# Mutating a minibinder against acyl-CoA thioester hydrolase

The target is an acyl-CoA thioester hydrolase from Roseobacteraceae.

Target sequence: MTRARGAYPWHTALPTRWADNDQYGHLNNATYFSLFDTALTLWQIETGFLGETVDSPRFLVVENGCRFFQELRFPDLIHAGLRCGRIGTSSFTLELALFRGTSEEAAATGFFAQVQVDAQSHRPSPLDAPRRALLEAIG

Starting binder sequence: MKYAEALLYFMEDEDGEEDARILVAAEARSNGFYDEEDADELYDIIYGIFKKKKDNGEELDGDEIIKEALDELKRRKAAR

Structure prediction before any mutation:
């Protein structure tokens, strides 16, 4: 996963809160994953990636991880960057990075390997062309 | 569906190689192997164990295959 800000096509500002700091005055690990998840969810809402019907597919996170390079803390201004890594028939990896302010180098990077599953059978199902195009647009 | 179940599903699927490689790359990263070459090597080890067990008619346990493969990759890296 790259730490370069320019490698992430989609960005959003994320708020932090006083309570996000741990006993050492920095964001705890749970907060980092919460920020990644929030950024991913905002992209999904913006693009309509999840769909709005009972027949819309579901997306399971089958693996994730995070690397920490610089500590973040409230009240740092944080921006999240999002990109798509590899795209399979039914799976893809979303990669995220957290940037302090206007920094060109990520303070943390994360990834989420996901599998699309059919809403009724819960088995892997192929990405349709519109969803594949959305993923490719942030590739 | 859990990671190990998804991995076996894709390894048994005729069209599942790229999906399996995506999942294995994620597994490699979670175990501190960030290089693409390490992820490809882990895939080869996992597939080899999977194929051998399948050809021998053994019951497939995705968690055991993954653990065995990670142990083997670590042994190979330590020997380099």
């Amino acid at each position: 996963m790259t730490r370069a800000r320019g490698a992430y096509p989609w960005h959003t500002a994320l708020p932090t809160r006083w309570a996000d700091n741990d006993q050492y005055g920095h964001l705890n690990n749970a907060t980092y994953f919460s920020l990644f998840d929030t950024a991913l969810t905002l992209w999904q809402i913006e693009t309509g990636f999840l769909g709005e019907t009972v027949d819309s597919p579901r997306f399971l996170v089958v693996e994730n991880g995070c690397r920490f390079f610089q500590e973040l803390r409230f009240p740092d201004l944080i921006h999240a960057g999002l990109r798509c890594g590899r795209i399979g028939t039914s799976s893809f990896t979303l990669e995220l990075a957290l940037f302090r302010g206007t920094s060109e180098e990520a303070a943390a990077t994360g990834f989420f390997a996901q599998v699309q599953v059919d809403a009724q059978s819960h088995r892997p199902s192929p990405l349709d062309a519109p969803r594949r195009a959305l993923l490719e647009a942030i590739g | 569906m859990k990671y190990a179940e998804a991995l076996l599903y894709f390894m048994e699927d005729e069209d599942g190689e790229e999906d399996a490689r995506i999942l294995v790359a994620a597994e490699a990263r979670s175990n501190g192997f960030y290089d693409e070459e390490d992820a490809d090597e882990l895939y080869d080890i996992i597939y080899g164990i999977f194929k051998k067990k399948k050809d021998n008619g053994e019951e497939l346990d995705g968690d055991e295959i993954i653990k065995e493969a990670l142990d083997e990759l670590k042994r190979r890296k330590a020997a380099r």

Every structure and every effect on binding described here comes from computation, not experiment.

Step 1. Problem: The binder's F10 rests against target S90, V115 and P124, while its D19 hydrogen-bonds to the target backbone at T89, S90 and S91. Do F10S and D19H together make a stronger binder than the parent, the best design so far? Solution: No, predicted binding is far weaker. No reliable bound arrangement emerges. Lost aromatic packing and disrupted hydrogen bonds could both contribute.

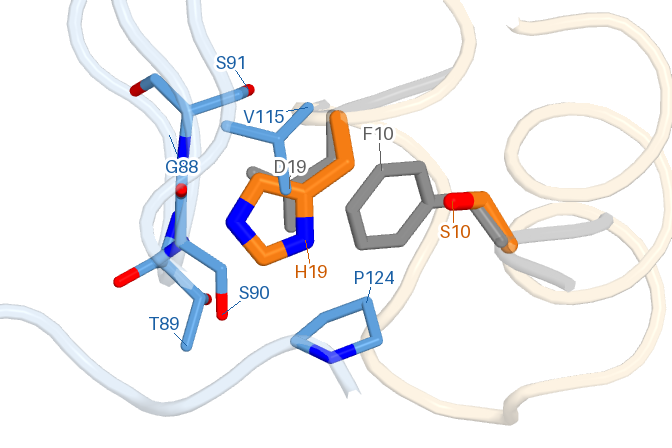
F10S and D19H overlaid on the parent's pose near target G88 to S91, V115 and P124, with old side chains gray, new ones orange and target residues blue. The close-ups each come from a single predicted structure, whose polar contacts are dashed; the text follows the consensus of the predictions, so the two can differ.

Step 2. Problem: A26, on the binder's second helix, nestles against target E63 and F111. Is A26Y bad news for binding? Solution: Yes, predicted binding worsens. The variant cannot be placed on the target with confidence, probably because a tyrosine ring needs more room than alanine's methyl group.

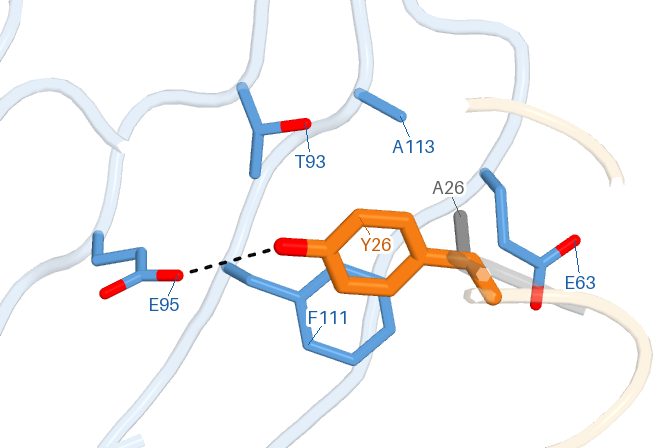
A26Y among target E63, T93, E95, F111 and A113.

Step 3. Problem: A26H puts a smaller, more polar ring in the same spot beside target E63 and F111. Which binds more tightly, variant or parent? Solution: The parent, by a wide predicted margin. Histidine yields no dependable pose, which suggests that even this ring is too bulky. The contacts do not explain why it fares worse than tyrosine.

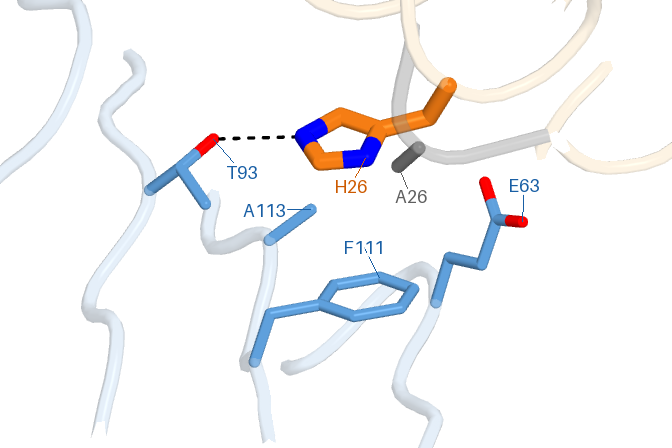
A26H beside target E63, T93, F111 and A113.

Step 4. Problem: The binder's R29 forms a salt bridge with target E95 and, like A26, touches target F111. Is A26H combined with R29K favourable or unfavourable? Solution: Unfavourable in the prediction, though less severely than A26H alone. Lysine keeps the positive charge, and histidine probably still crowds the interface. With no trustworthy pose, the milder loss goes unexplained.

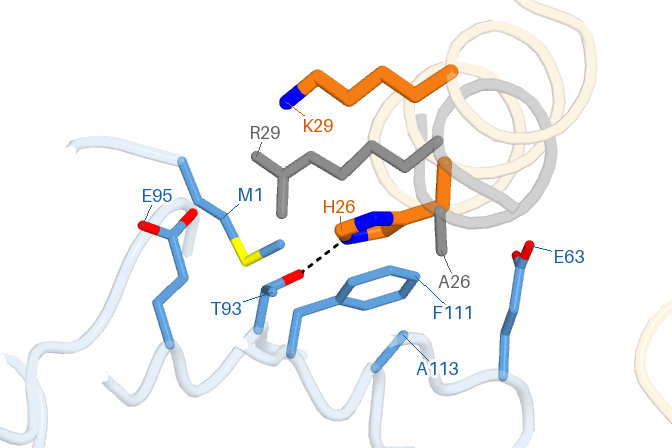
A26H and R29K with target E63, T93, E95, F111 and A113.

Step 5. Problem: R21, on the binder's second helix, only grazes target R86. Is R21K something I'd regret ordering? Solution: Not really; predicted binding is about the same, and the parent stays. Lysine brushes R86 just as lightly, so exchanging one positive side chain for another seems to matter little at this edge of the interface.

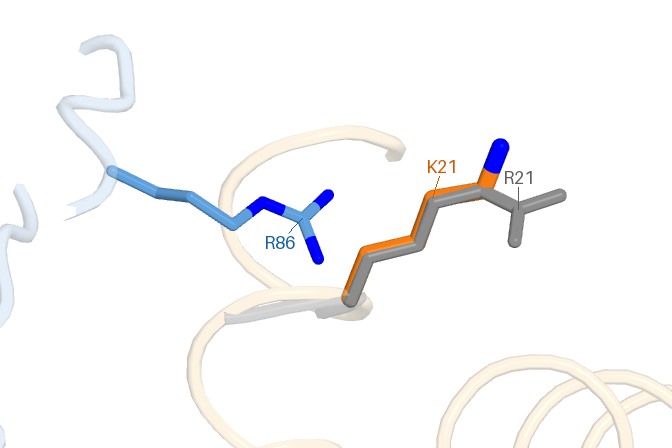
R21K next to target R86.

Step 6. Problem: Y3, on the binder's first helix, leans on target V62. Would Y3F, which removes its hydroxyl, outcompete the parent? Solution: Yes, plausibly: predicted binding is far better, and Y3F is carried forward. The ring keeps its contact with V62 and also reaches target E63. A likely reason is that phenylalanine can settle against the nonpolar valine without having to accommodate a polar hydroxyl.

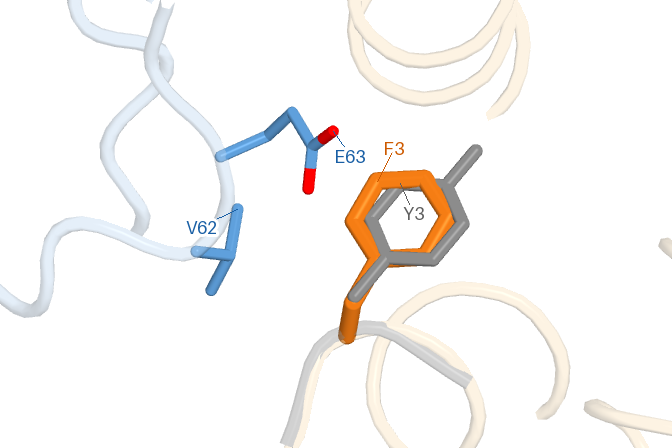
Y3F with target V62 and E63.

Step 7. Problem: S30, on the binder's second helix, touches target E63 and hydrogen-bonds to it. Is the S30L variant a stronger binder than the new parent? Solution: No, it is predicted to be much weaker. Leucine contacts target E63 and F111 but gives up the hydrogen bond. Its branched, greasy side chain may fit awkwardly against the charged glutamate.

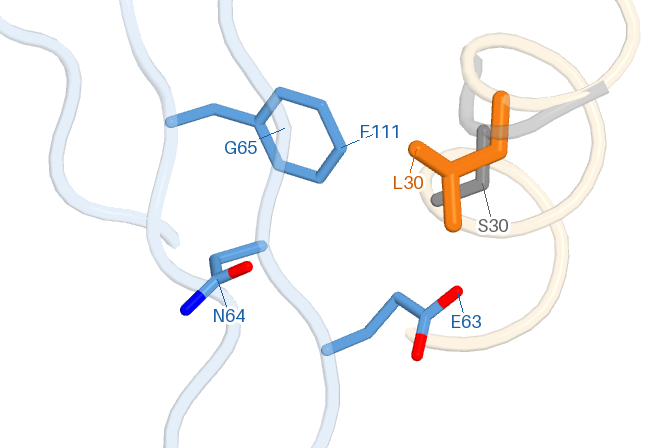
S30L near target E63, N64, G65 and F111.

Step 8. Problem: The parent now carries F3, and its A26 still lies against target E63 and F111. Is A26Y bad news in this setting? Solution: Yes, computed binding drops sharply. Again there is no convincing bound structure, so the change on the first helix apparently does nothing to make room for a ring here.

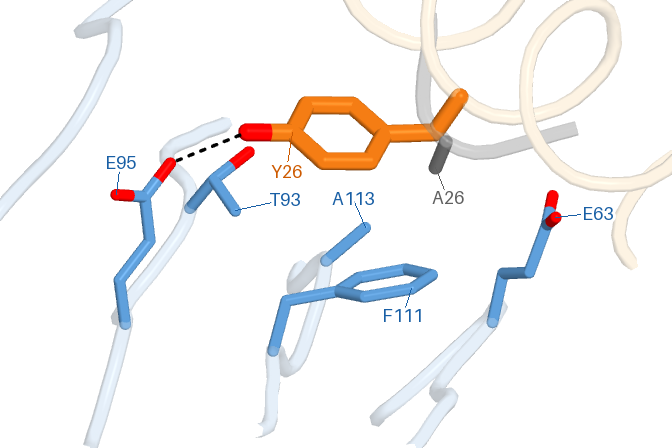
A26Y with target E63, T93, E95, F111 and A113.

Step 9. Problem: F10G removes the first-helix ring that lies against target S90, V115 and P124. Which holds the target more tightly, variant or parent? Solution: The parent is predicted to. Glycine makes no lasting target contact, and the binder's L23 also loses touch with target V62. The ring probably helps seat the binder as a whole, and glycine may loosen the helix too.

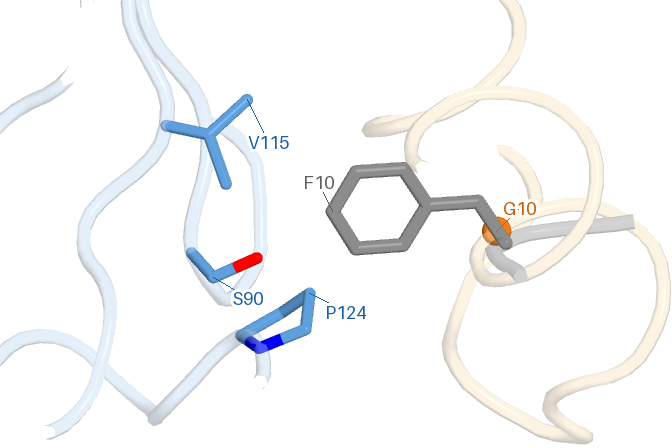
F10G beside target S90, V115 and P124.

Step 10. Problem: The binder's R21 skims target R86, while A26 is tucked against target E63 and F111. Are R21W and A26W together favourable or unfavourable? Solution: Strongly unfavourable for predicted binding, with no credible pose. The other rings tried at position 26 make crowding there a reasonable suspicion, although this pair cannot separate the effects of the two tryptophans.

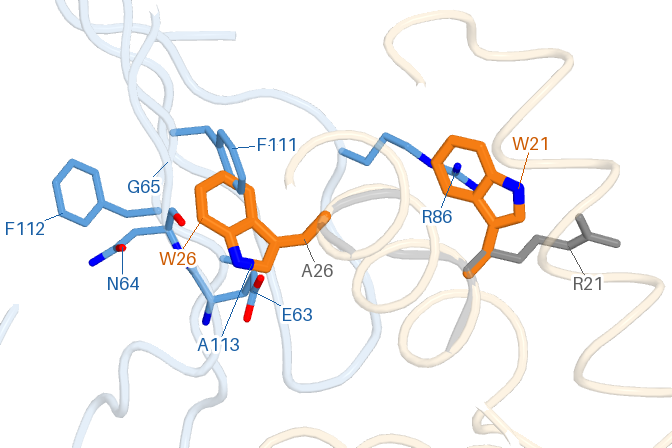
R21W and A26W overlaid on the parent's pose, with target residues including E63, R86 and F111.

Step 11. Problem: D19, on the binder's second helix, sits against target G88, T89 and S91, hydrogen-bonding to the backbone from T89 to S91 and to the S91 side chain. Would I regret ordering the charge-preserving D19E? Solution: Probably; predicted binding gets far worse. The variant finds no reliable placement. Hydrogen bonds depend on distance and angle, and glutamate's extra carbon likely pushes the carboxylate out of position.

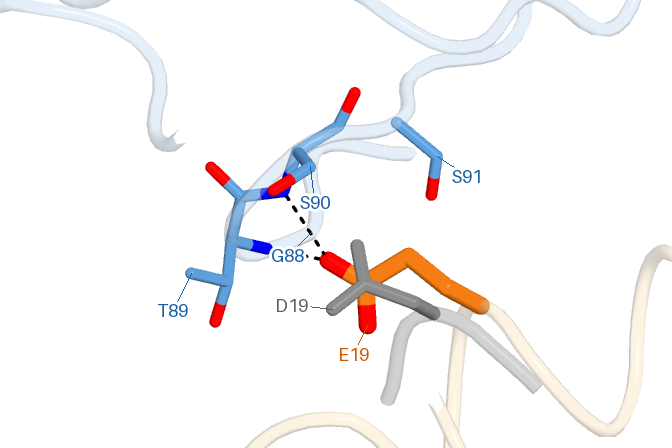
D19E at target G88, T89, S90 and S91.

Step 12. Problem: The binder's A26 touches target E63 and F111, and its neighbour E27 holds a negative charge near that same glutamate. Would a variant with A26L and E27D outcompete the parent? Solution: No, it is expected to lose badly. L26 touches only F111, and D27 has no persistent contact. The binder's F3 and L23 also come away from target V62, and its I22 from target F92. Leucine may wedge the surfaces apart, but neither mutation is tested alone.

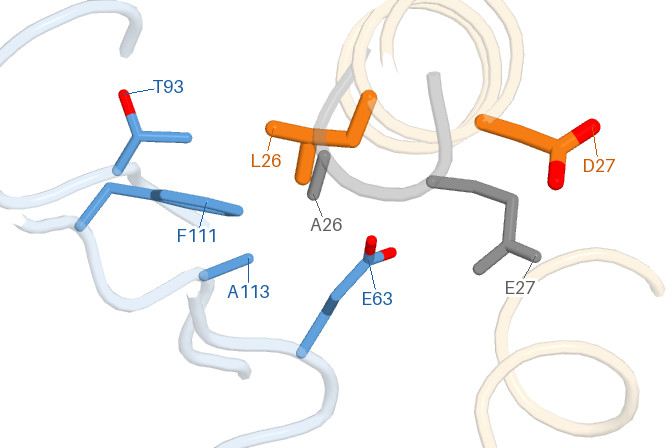
A26L and E27D near target E63, T93, F111 and A113.

Step 13. Problem: D19L replaces the aspartate that hydrogen-bonds to target T89, S90 and S91 with a nonpolar side chain of similar shape. Is this a stronger binder than the parent? Solution: No, modelled binding is far weaker, and the pose is uncertain. Leucine's side chain cannot accept hydrogen bonds. Taken with D19E, this suggests that the site needs both aspartate's chemistry and its length.

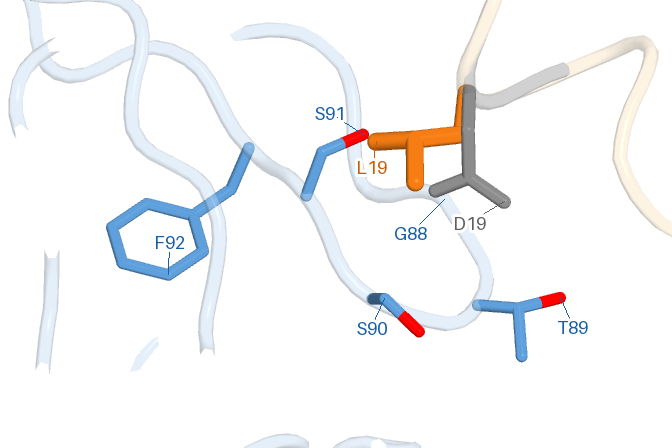
D19L overlaid on the parent's pose beside target G88 to F92.

Step 14. Problem: I22, on the binder's second helix, fits against target R86, I87 and F92. Is I22R bad news for binding? Solution: Yes, very bad news in the prediction. No well-defined complex results. Arginine probably spoils the hydrophobic packing while bringing a positive charge close to the target's own R86.

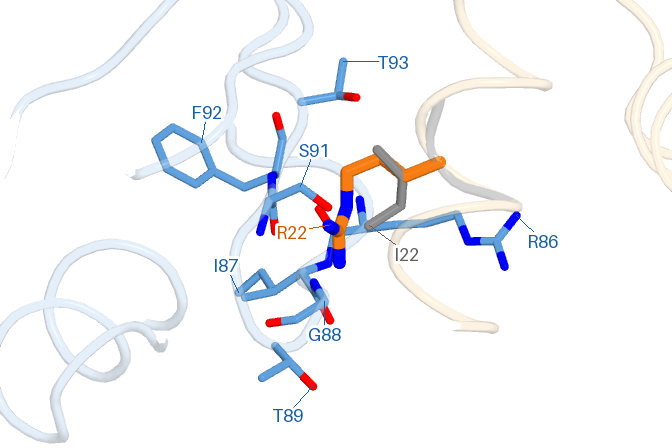
I22R overlaid on the parent's pose, with target residues including R86, I87, S91 and F92.

Step 15. Problem: The binder's F10 contacts target S90, V115 and P124, whereas I66, on its fourth helix, makes no regular target contact. Which binds more tightly, the parent or a variant with F10Y and I66V? Solution: The variant is predicted to, and both mutations are carried forward. Y10 keeps V115 and P124, touches target S91 and hydrogen-bonds to S90, while V66 stays off the interface. Elsewhere, binder S30 gains a hydrogen bond to the backbone of target N64, and binder E18 loses contact with target G88. The new hydroxyl is a plausible source of the gain, though an indirect effect of I66V cannot be excluded.

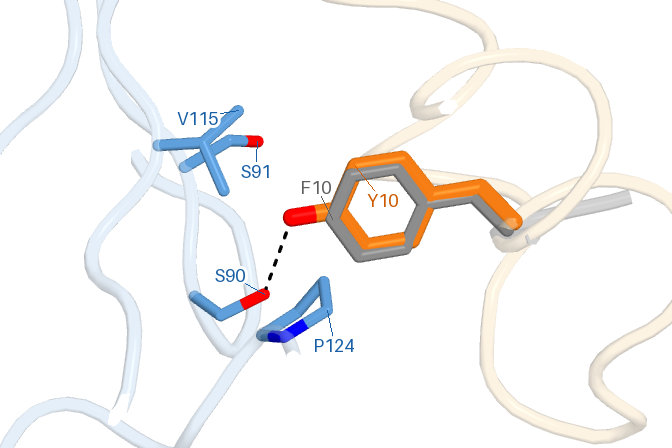
F10Y with target S90, S91, V115 and P124.

Step 16. Problem: E27, on the binder's second helix, lies near target E63, which is also negatively charged. Is E27K favourable or unfavourable? Solution: Favourable for predicted binding, and it joins the parent. K27 lies against E63 and forms a salt bridge with it, although binder S30 loses its bond to the target's N64 backbone. Turning repulsion into attraction probably outweighs that loss.

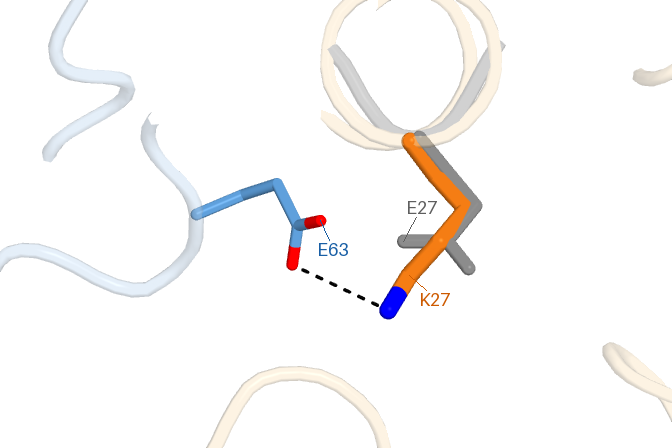
E27K beside target E63.

Step 17. Problem: The binder's S30 still touches and hydrogen-bonds to target E63. Would I regret ordering S30A, which removes the hydroxyl? Solution: Not really; computed binding is essentially unchanged, and the parent keeps serine. Alanine stays against E63 without the hydrogen bond. That bond therefore looks dispensable in this parent, and its loss alone may not explain the S30L result.

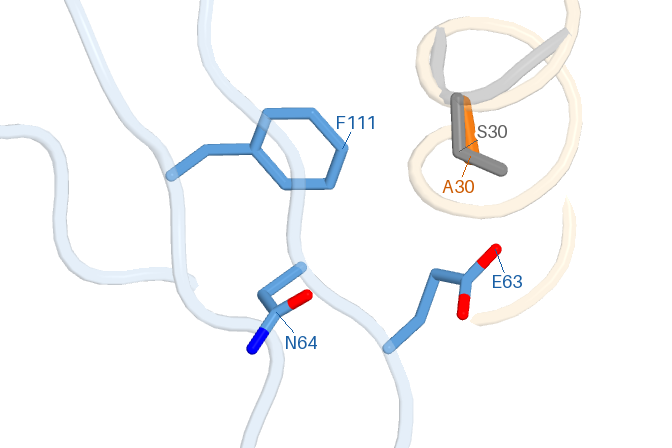
S30A near target E63, N64 and F111.

Step 18. Problem: S30K swaps the same serine, with its bond to target E63, for a long, positive side chain. Would this variant outcompete the parent? Solution: Plausibly not; they are predicted to be evenly matched, and the parent stays. K30 touches E63 and hydrogen-bonds to the backbone of target N64, while binder K27 loses its packing against E63, so gains and losses may cancel. Because lysine is tolerated, leucine's trouble may lie in branching or greasiness more than size, though it is tested in a different parent.

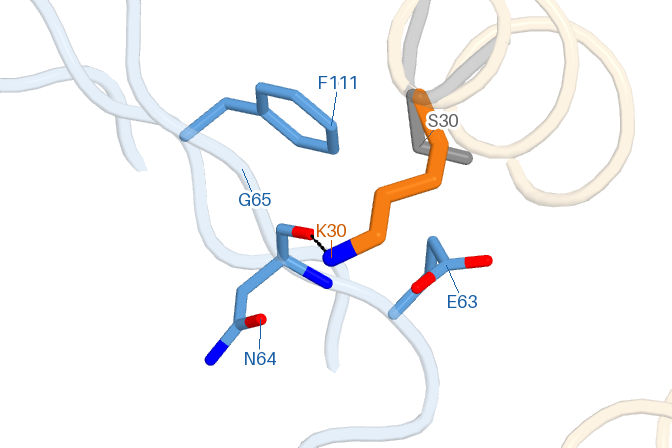
S30K near target E63, N64, G65 and F111.

The best design overall carries Y3F, F10Y, E27K and I66V. Its predicted binding is far better than that of the starting design, and its interface is modelled with confidence.

Final binder sequence: MKFAEALLYYMEDEDGEEDARILVAAKARSNGFYDEEDADELYDIIYGIFKKKKDNGEELDGDEIVKEALDELKRRKAAR

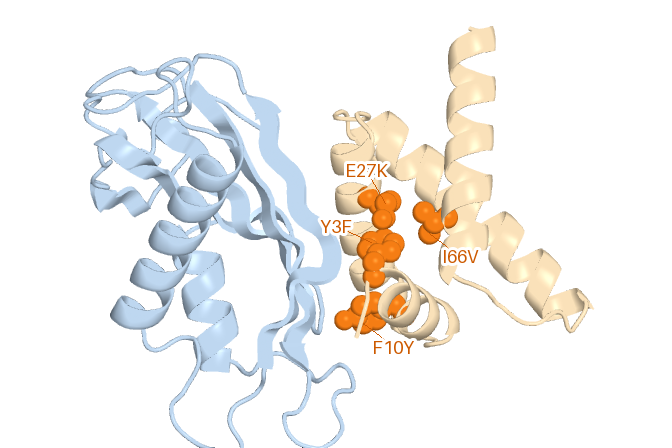
The whole final complex, with the target pale blue, the binder pale orange and the side chains that differ from the start as orange spheres.

So what does this target want from a binder? The predictions favour a close fit along the binder's second helix. That means aspartate at position 19 to hydrogen-bond with target T89 to S91, a hydrophobic isoleucine at 22 against target I87 and F92, and a small alanine at 26 beside target E63 and F111. Complementary charges surround this core: binder K27 pairs with target E63, E18 with target R86, and R29 with target E95, though only position 27 is tested on its own.

On the first helix, the predictions favour aromatic rings matched to their surroundings: phenylalanine at 3 against target V62, and a ring at 10 against target V115 and P124, where tyrosine can also bond to target S90. There is more freedom at binder position 21, which accepts arginine or lysine, and at 30, which accepts serine, alanine or lysine. The changes to avoid, by these predictions, are added bulk at 26, a longer or nonpolar replacement for D19, arginine at 22, leucine at 30, loss of the ring at 10, and a negative charge at 27 facing the target's E63.